Biochemist: The target is a DUF2577 domain-containing protein from Terrisporobacter: MRMTIRKSIALIKRHENVKVIVNARTKISEDYKRTVYDLKDILINDSDNVEIKLNDRIIEISVKELKFDTGLIATVFYKENCVIVFTYEN

The starting design is a 91-residue minibinder: MSEEQEKKLEKSMRKLHELAVRFIIFLIKENEQYLDSKALDKLFDAAFDVLDKEREEARKKAIEVDEEEVLEKIIEEVLKALKEIIEEALQ

Predicted structure:
């Protein structure tokens, strides 16, 4: 069965201590320090954006054309020049 | 570079980016027991460092990107990083 973006977010939220890796080659990457972030919250807002709340910032990504793949140790969200990895354990 | 050359370059980079991400996702599913957050960061960095270098060189030299050669380099660097990760995990 193919997961939806909402089911993928629900799966992420079931895990504790989720770590987030951001690799972006856009304006987001200018602030990116190539560190592992702690996930504080994740939701879809009223503008159909995924809001990813990290320990020191918020990333918003449109659900339009957003691709994702869910596995046992990680879920990957990706599009044109951006990848965000949600890892469930070290 | 001309506007046409920039459009071609961007199209190639988007294609290669998606192929790299899909390749890494496949490797993650095949090697989950060896991977943590730092290892995953290394795999993606290996691919994206190649893409950044090839984009920069294509712009400097005003040349077209050879997509097959770049993809081969991406695969090589990602597999090299994976091999190092597995070797460390088995120590």
């Amino acid at each position: 069965m193919r997961m939806t973006i909402r089911k993928s977010i629900a799966l992420i939220k079931r895990h504790e201590n989720v770590k987030v890796i951001v690799n972006a080659r856009t304006k987001i990457s200018e602030d990116y320090k190539r560190t592992v972030y702690d996930l504080k919250d994740i939701l879809i807002n009223d503008s159909d954006n995924v809001e990813i709340k990290l320990n020191d910032r918020i990333i918003e990504i449109s659900v339009k054309e957003l691709k994702f793949d869910t596995g046992l140790i990680a879920t990957v969200f990706y599009k044109e020049n951006c990848v965000i990895v949600f890892t469930y354990e070290n | 570079m001309s506007e046409e050359q920039e459009k071609k370059l961007e199209k190639s980079m988007r294609k290669l980016h998606e192929l790299a991400v899909r390749f890494i996702i496949f490797l993650i599913k095949e090697n989950e027991q060896y991977l943590d957050s730092k290892a995953l960061d290394k795999l993606f960095d290996a691919a994206f460092d190649v893409l950044d270098k090839e984009r920069e060189e294509a712009r400097k030299k005003a040349i077209e990107v050879d997509e097959e050669e770049v993809l081969e380099k991406i695969i090589e660097e990602v597999l090299k990083a994976l091999k190092e990760i597995i070797e460390e995990a088995l120590q």

Where do they meet?

Structural biologist: All the structures and binding effects here are computed, not measured. Two binder helices lie against the target's strands and adjoining loops. They cover a nonpolar patch that includes target Ile73, Val76, Tyr78, Val83 and Val85, and form salt bridges around it with target Arg25, Arg34, Lys67, Asp69 and Glu80.

Biochemist: With that design as the incumbent, what does Asp36Asn do? This binder loop residue only grazes target Glu89 and Asn90.

Structural biologist: Predicted binding is about the same, so the incumbent stays. Asn36 rests against target Glu89, but removing a negative charge beside that glutamate apparently matters little.

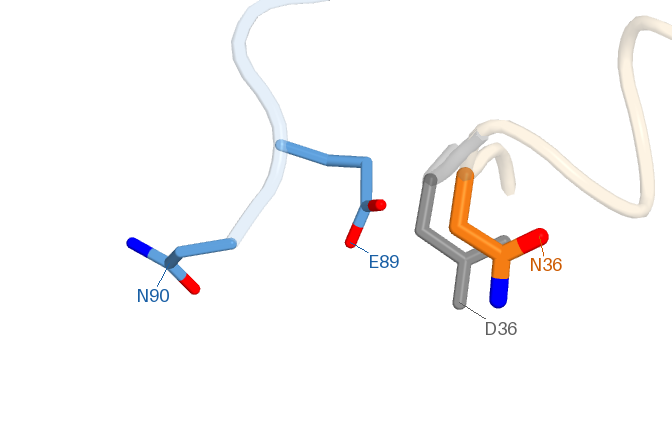
Asp36Asn near target Glu89 and Asn90, with the old side chain gray, the new one orange and target residues blue. Each close-up shows one of several predicted models, with close polar atoms joined by dashes; only those that persist from model to model count as bonds in the text.

Biochemist: What about Val21Tyr, Glu32Ile, Asp49Trp and Arg55Asn together? In helix 1, Val21 touches target Tyr78, and Glu32 meets target Leu72 and Ile73. In helix 2, Asp49 pairs with target Arg34, while Arg55 has no steady partner.

Structural biologist: Predicted binding is far weaker, with no reliable placement on the target. Added bulk and a lost salt bridge could both contribute, but the swaps cannot be separated.

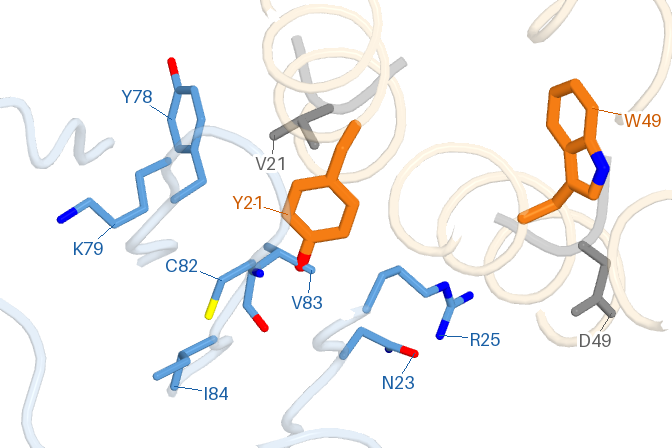
Val21Tyr and Asp49Trp overlaid on the earlier pose, with target residues including Arg25, Tyr78 and Val83.

Biochemist: And Phe44His alone? That helix 2 phenylalanine sits on target Val83 and Val85.

Structural biologist: The calculation strongly disfavors it and settles on no clear binding mode. Histidine's smaller, polar ring is probably a poor partner for valines.

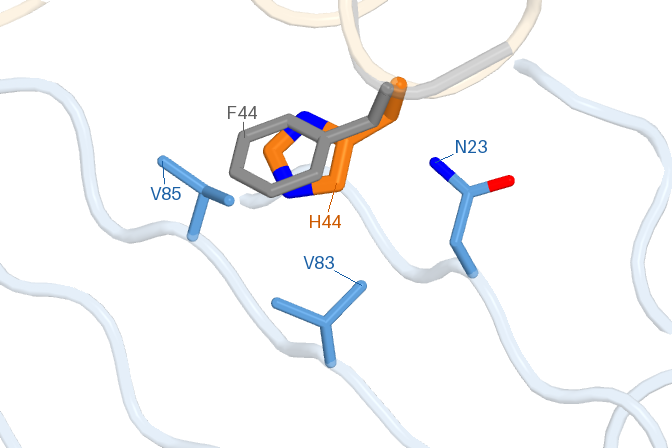
Phe44His superimposed on the earlier pose, beside target Asn23, Val83 and Val85.

Biochemist: In helix 1, His17 lies against target Glu80, Asn81 and Cys82 and hydrogen-bonds to the Glu80 backbone. How does His17Val fare?

Structural biologist: It is predicted to impair binding, and its position on the target is uncertain. Valine's side chain cannot hydrogen-bond, which may cost the binder its hold on that loop.

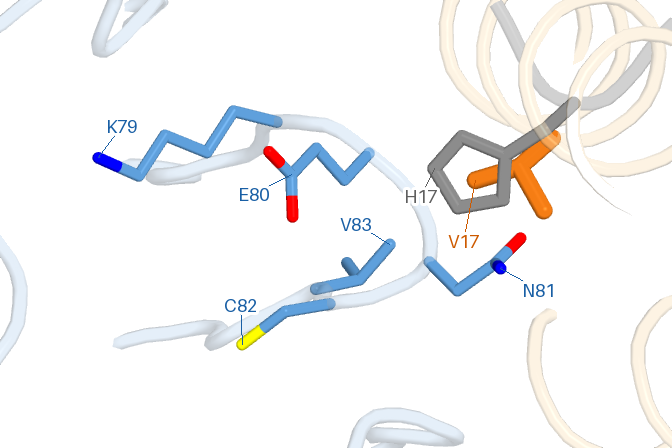
His17Val beside the target stretch from Lys79 to Val83.

Biochemist: Suppose we combine His17Tyr, Val21Met, Glu32Gln and Phe48Ile. The first three sites face target Glu80, Tyr78 and Leu72, respectively, while Phe48 in helix 2 covers target Asn23, Arg25 and Val83.

Structural biologist: Predicted affinity decreases sharply. No dependable complex emerges, and with so much of the binding face altered, no single swap can be blamed.

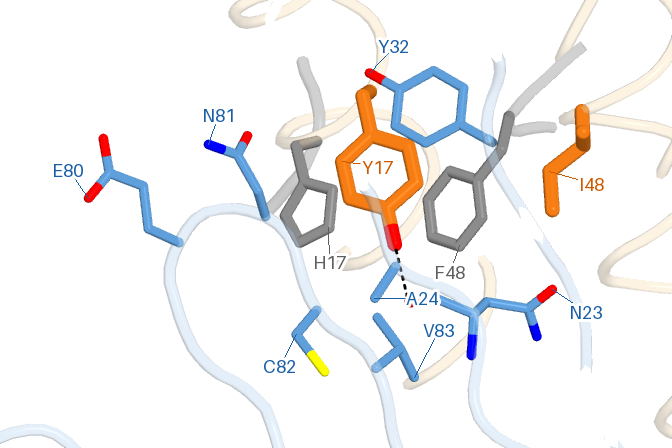
His17Tyr and Phe48Ile among target residues including Asn23, Tyr32, Glu80 and Val83.

Biochemist: Phe44Tyr puts a different aromatic ring over target Val83 and Val85. What happens?

Structural biologist: Predicted binding is much weaker, and the docking is unresolved. Tyrosine adds only a hydroxyl, so together with histidine it suggests that this spot tolerates polar atoms poorly.

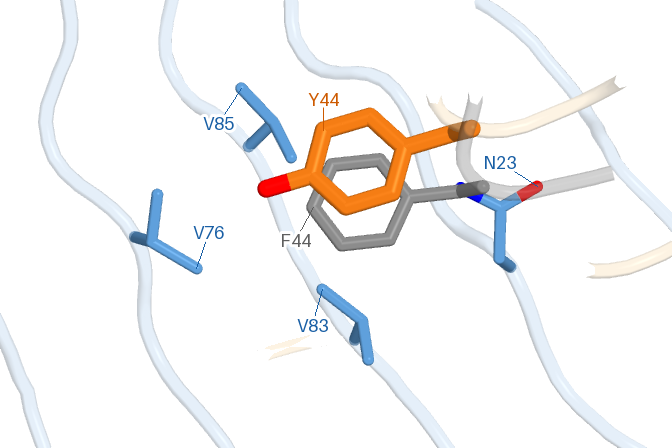
Phe44Tyr with target Asn23, Val76, Val83 and Val85.

Biochemist: What of Val21Leu, at the contact with target Tyr78?

Structural biologist: It is predicted to diminish binding greatly, leaving no trustworthy arrangement to inspect. Leucine is also nonpolar, so the likely problem is its greater length or different branching.

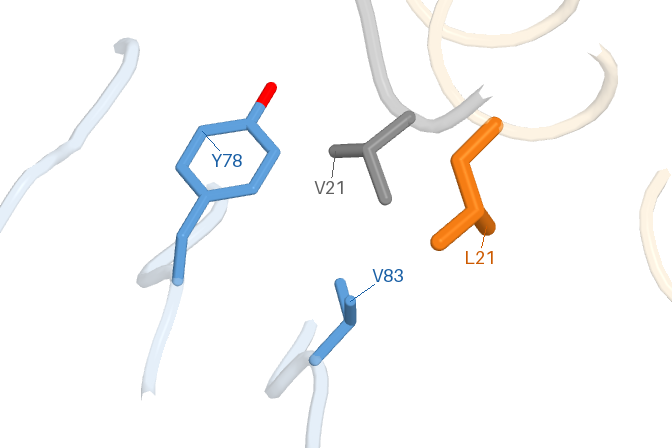
Val21Leu next to target Tyr78 and Val83.

Biochemist: One helical turn along, Ile25 nestles against target Asp69, Val76 and Tyr78. What does Ile25Tyr do?

Structural biologist: This variant is heavily disfavored by the calculation and cannot be placed with confidence. The large ring may not fit where isoleucine meets the strands.

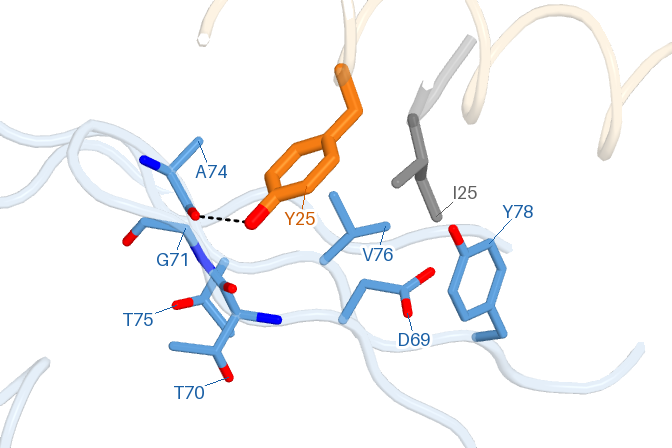
Ile25Tyr with target residues including Asp69, Val76 and Tyr78.

Biochemist: Consider Glu10Arg, Arg14Met, Asp36His and Asp49Asn. In helix 1, Glu10 has no stable contact and Arg14 pairs with target Glu80. Asp36 skims target Glu89 and Asn90, and Asp49 pairs with target Arg34.

Structural biologist: Predicted affinity decreases, and the bound geometry is unclear. Giving up the salt bridges is a plausible cause, though this variant isolates neither.

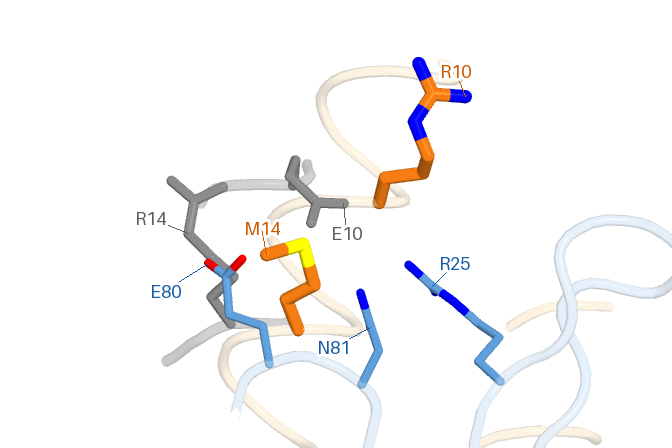
Arg14Met and Glu10Arg near target Arg25, Glu80 and Asn81.

Biochemist: How about Asp41Glu, where helix 2 touches target Ile21?

Structural biologist: Predicted binding is stronger, and this variant becomes the incumbent. Glu41 still touches target Ile21, while binder Leu40 gains a contact with target Ile73. The charge is unchanged, so the extra methylene may let the helix seat better.

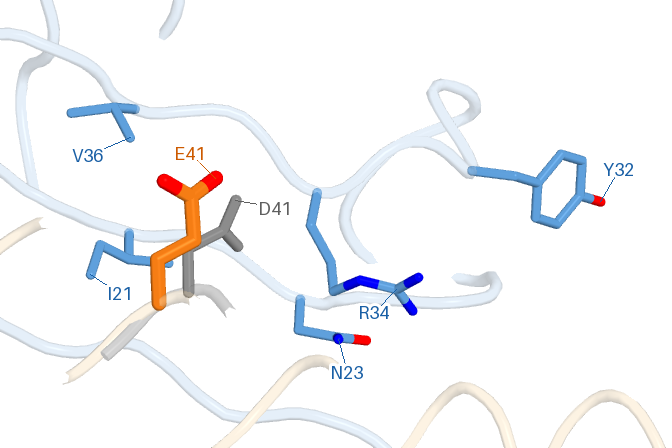
Asp41Glu with target residues including Ile21, Arg34 and Val36.

Biochemist: On that background, what does Glu32Ala do? Glu32 leans on target Leu72 and hydrogen-bonds to its backbone.

Structural biologist: The swap is predicted to impair binding. Ala32 touches target Ile73, but the hydrogen bond is gone, as is binder Leu40's contact with Ile73. Alanine seems too short to secure this target loop.

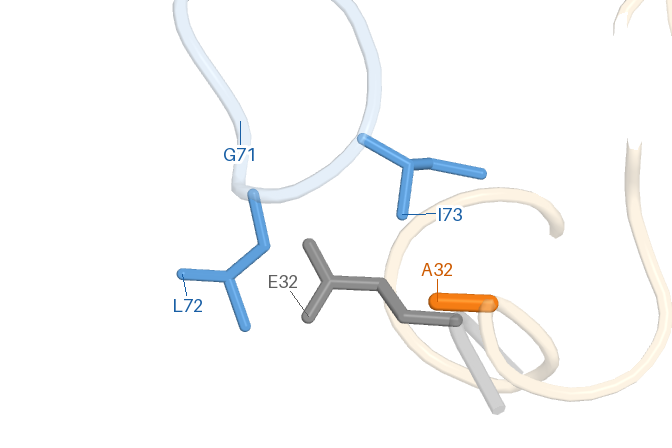
Glu32Ala beside target Gly71, Leu72 and Ile73.

Biochemist: And His17Asn? In the incumbent, His17 contacts target Glu80 through Cys82 and hydrogen-bonds to the backbones of target Lys79 and Glu80.

Structural biologist: Predicted affinity increases greatly, so Asn17 joins Glu41 in the incumbent. Asn17 keeps the bond to target Lys79 and lies against target Tyr32 and Asn81. The binder shifts, bringing its Glu10 into a salt bridge with target Arg25 and its Met13 against the same residue, while its Glu18 loses a salt bridge to target Lys67. A compact side chain that, unlike valine, can hydrogen-bond may permit this seating.

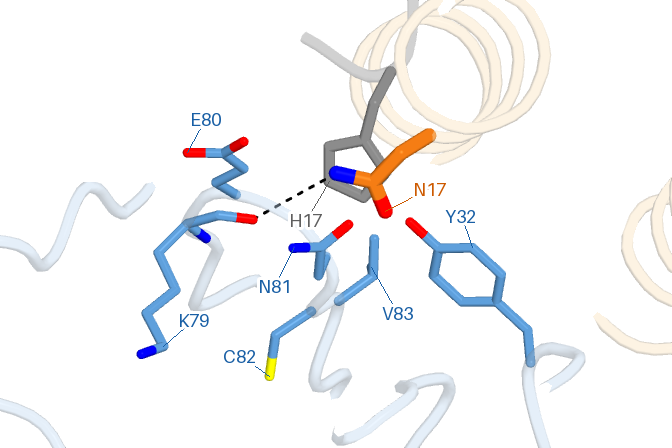
His17Asn with target Tyr32 and Lys79 through Val83.

Biochemist: Binder Arg14 still forms a salt bridge with target Glu80. What comes of Arg14Val?

Structural biologist: Predicted affinity is essentially unchanged, and the incumbent keeps arginine. Val14 finds no lasting partner, which suggests the bridge contributes little in this pose.

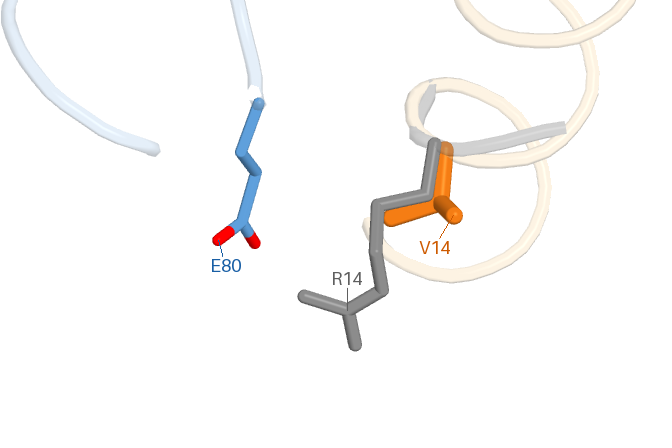
Arg14Val near target Glu80.

Biochemist: Binder Phe44 now rests on target Ile21, Val85 and Thr87. What about Phe44Pro?

Structural biologist: Predicted binding is far weaker, without a well-defined complex. Proline removes the aromatic surface and probably distorts helix 2 as well.

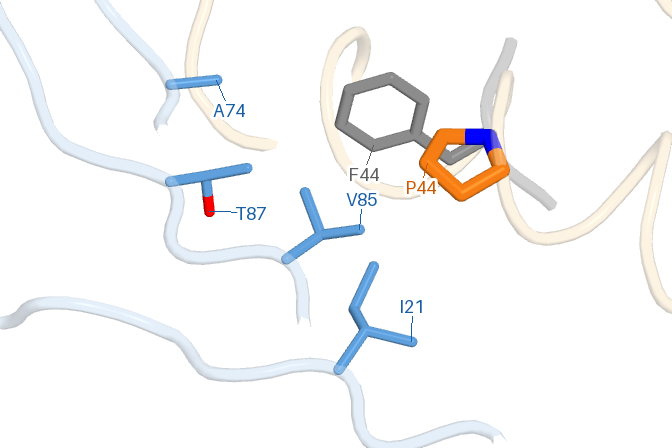
Phe44Pro mapped onto the earlier pose, with target Ile21, Ala74, Val85 and Thr87.

Biochemist: How does Ile25Tyr behave in this incumbent, where Ile25 touches target Asp69 and Val76?

Structural biologist: Again the calculation strongly disfavors it. Tyr25 only brushes those residues, binder Met13 leaves target Arg25 and Tyr32, and binder Asn17 loses its bond to target Lys79. The ring appears to disturb the fit well along helix 1.

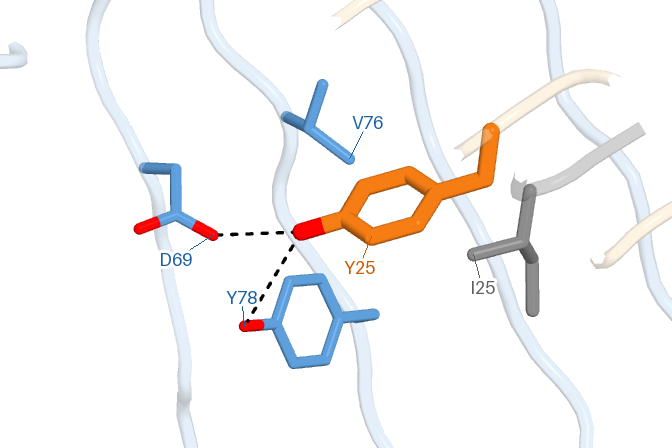
Ile25Tyr with the old binder overlaid on the new pose, near target Asp69, Val76 and Tyr78.

Biochemist: Take Arg14Val, Asn17His, Asp36Asn and Glu56Arg together. Arg14 pairs with target Glu80, Asn17 meets target Tyr32, Lys79 and Asn81, and Asp36 grazes target Ile73 and Glu89. Glu56, in helix 2, has no regular contact.

Structural biologist: The combination is predicted to boost binding greatly, and all four swaps enter the incumbent. The pose shifts, and Arg56 forms a salt bridge with target Asp31. His17 hydrogen-bonds to target Tyr32 and the backbones of target Lys79 and Cys82. Val14 touches target Glu80, and Asn36 touches target Glu89.

The charge reversal at 56 is a tempting explanation, since the swaps at 14 and 36 are neutral alone in earlier backgrounds and asparagine outranks histidine at 17 in the earlier comparison. But no variant isolates it, and the swaps may depend on one another.

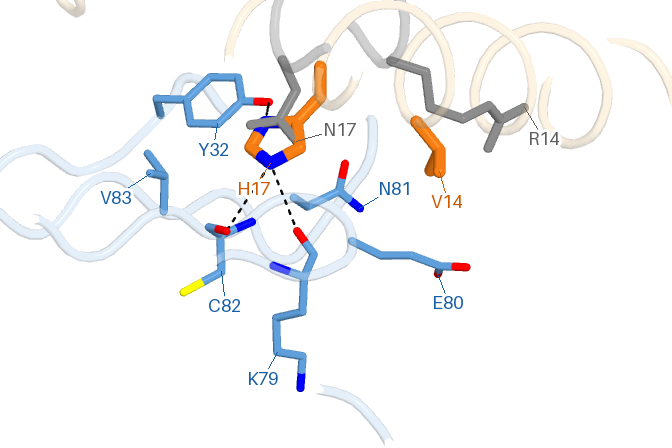
Asn17His and Arg14Val with target Tyr32 and Lys79 through Val83.

Biochemist: What about Leu9Tyr, Ile25Asn, Ser37Glu and Arg55Tyr? In helix 1, Leu9 touches target Ile28, and Ile25 covers target Asp69, Val76 and Tyr78. In helix 2, Ser37 shares a backbone hydrogen bond with target Glu89, while Arg55 bonds to the backbones of target Ile28 and Glu30 and pairs with target Asp31.

Structural biologist: Predicted affinity decreases steeply, and no convincing pose remains. Losing Ile25's nonpolar surface or Arg55's polar network could explain it, but their shares are unknown.

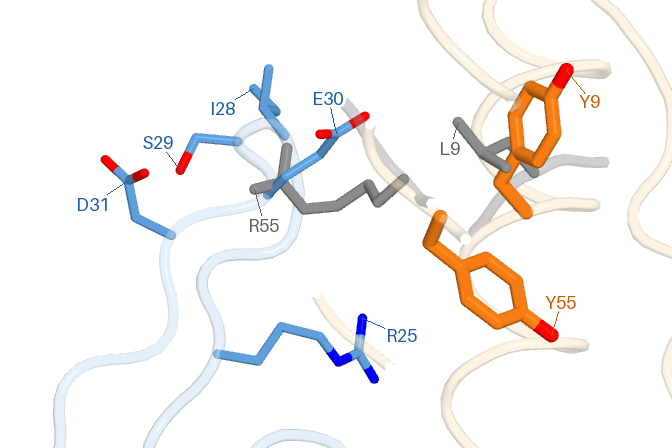
Arg55Tyr and Leu9Tyr beside target Arg25 and Ile28 through Asp31.

Biochemist: Binder Val21 now sits against target Tyr78 and Val83. What does Val21Asp do?

Structural biologist: It is predicted to impair binding severely. The binder moves, and Asp21 hydrogen-bonds to target Asn23 and pairs with target Arg25, while binder Glu10 loses its links to target Arg25 and Asn81. The new polar contacts probably cannot repay placing a charge on a nonpolar patch.

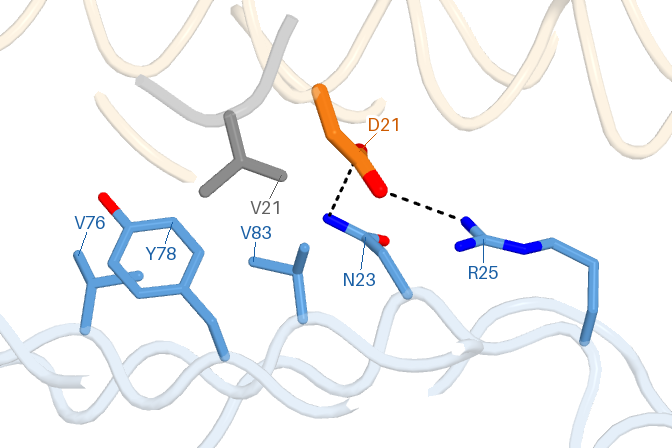
Val21Asp with target Asn23, Arg25, Val76, Tyr78 and Val83.

Biochemist: And Leu35Thr, where the binder's loop leans on target Ile73?

Structural biologist: Predicted binding is weaker, so leucine stays. Thr35 hardly reaches target Ile73. The binder slides, gaining contacts with target Ala74 and Val76, but its Leu9 leaves target Ile28 and its Val14 leaves target Glu80. Leucine's longer nonpolar side chain likely helps hold the alignment.

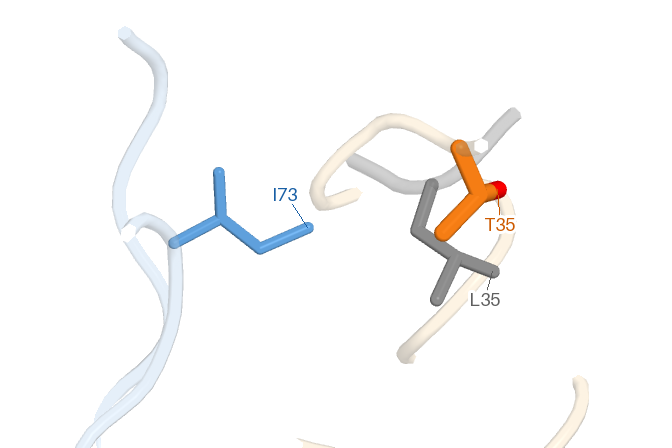
Leu35Thr near target Ile73, with the old binder superimposed on the new pose.

Biochemist: Which design is best overall?

Structural biologist: The one carrying Arg14Val, Asp36Asn, Asp41Glu and Glu56Arg, with histidine back at 17. Its predicted binding is far stronger than the starting design's, and its interface is modelled with confidence.

Its sequence is: MSEEQEKKLEKSMVKLHELAVRFIIFLIKENEQYLNSKALEKLFDAAFDVLDKERREARKKAIEVDEEEVLEKIIEEVLKALKEIIEEALQ

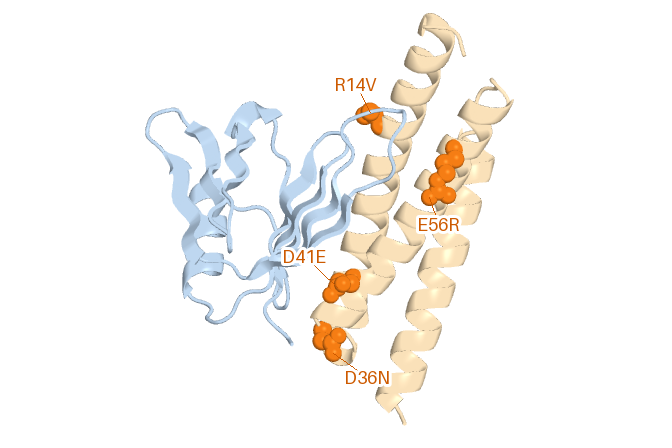
The whole final complex, with the target pale blue, the binder pale orange and side chains that differ from the start as orange spheres.

Biochemist: So what does this target want from a binder?

Structural biologist: The predictions favor a closely fitted nonpolar center: small Val21 against target Tyr78 and Val83, aliphatic Ile25 over target Val76, Phe44's ring on target Val83 and Val85, and Leu35 on target Ile73.

Around it, they favor a hydrogen-bonding side chain at binder position 17, asparagine or histidine depending on the background, and the reach of glutamate at 32 and 41. The best model also pairs binder acids with target Arg25, Arg34 and Lys67, and binder Arg55 and Arg56 with target Asp31, though those pairs are not individually tested. Binder positions 14 and 36 look more forgiving.

The predictions disfavor extra bulk at 21 or 25, a negative charge at 21, a polar ring or proline at 44, valine at 17, and shorter side chains at 32 or 35.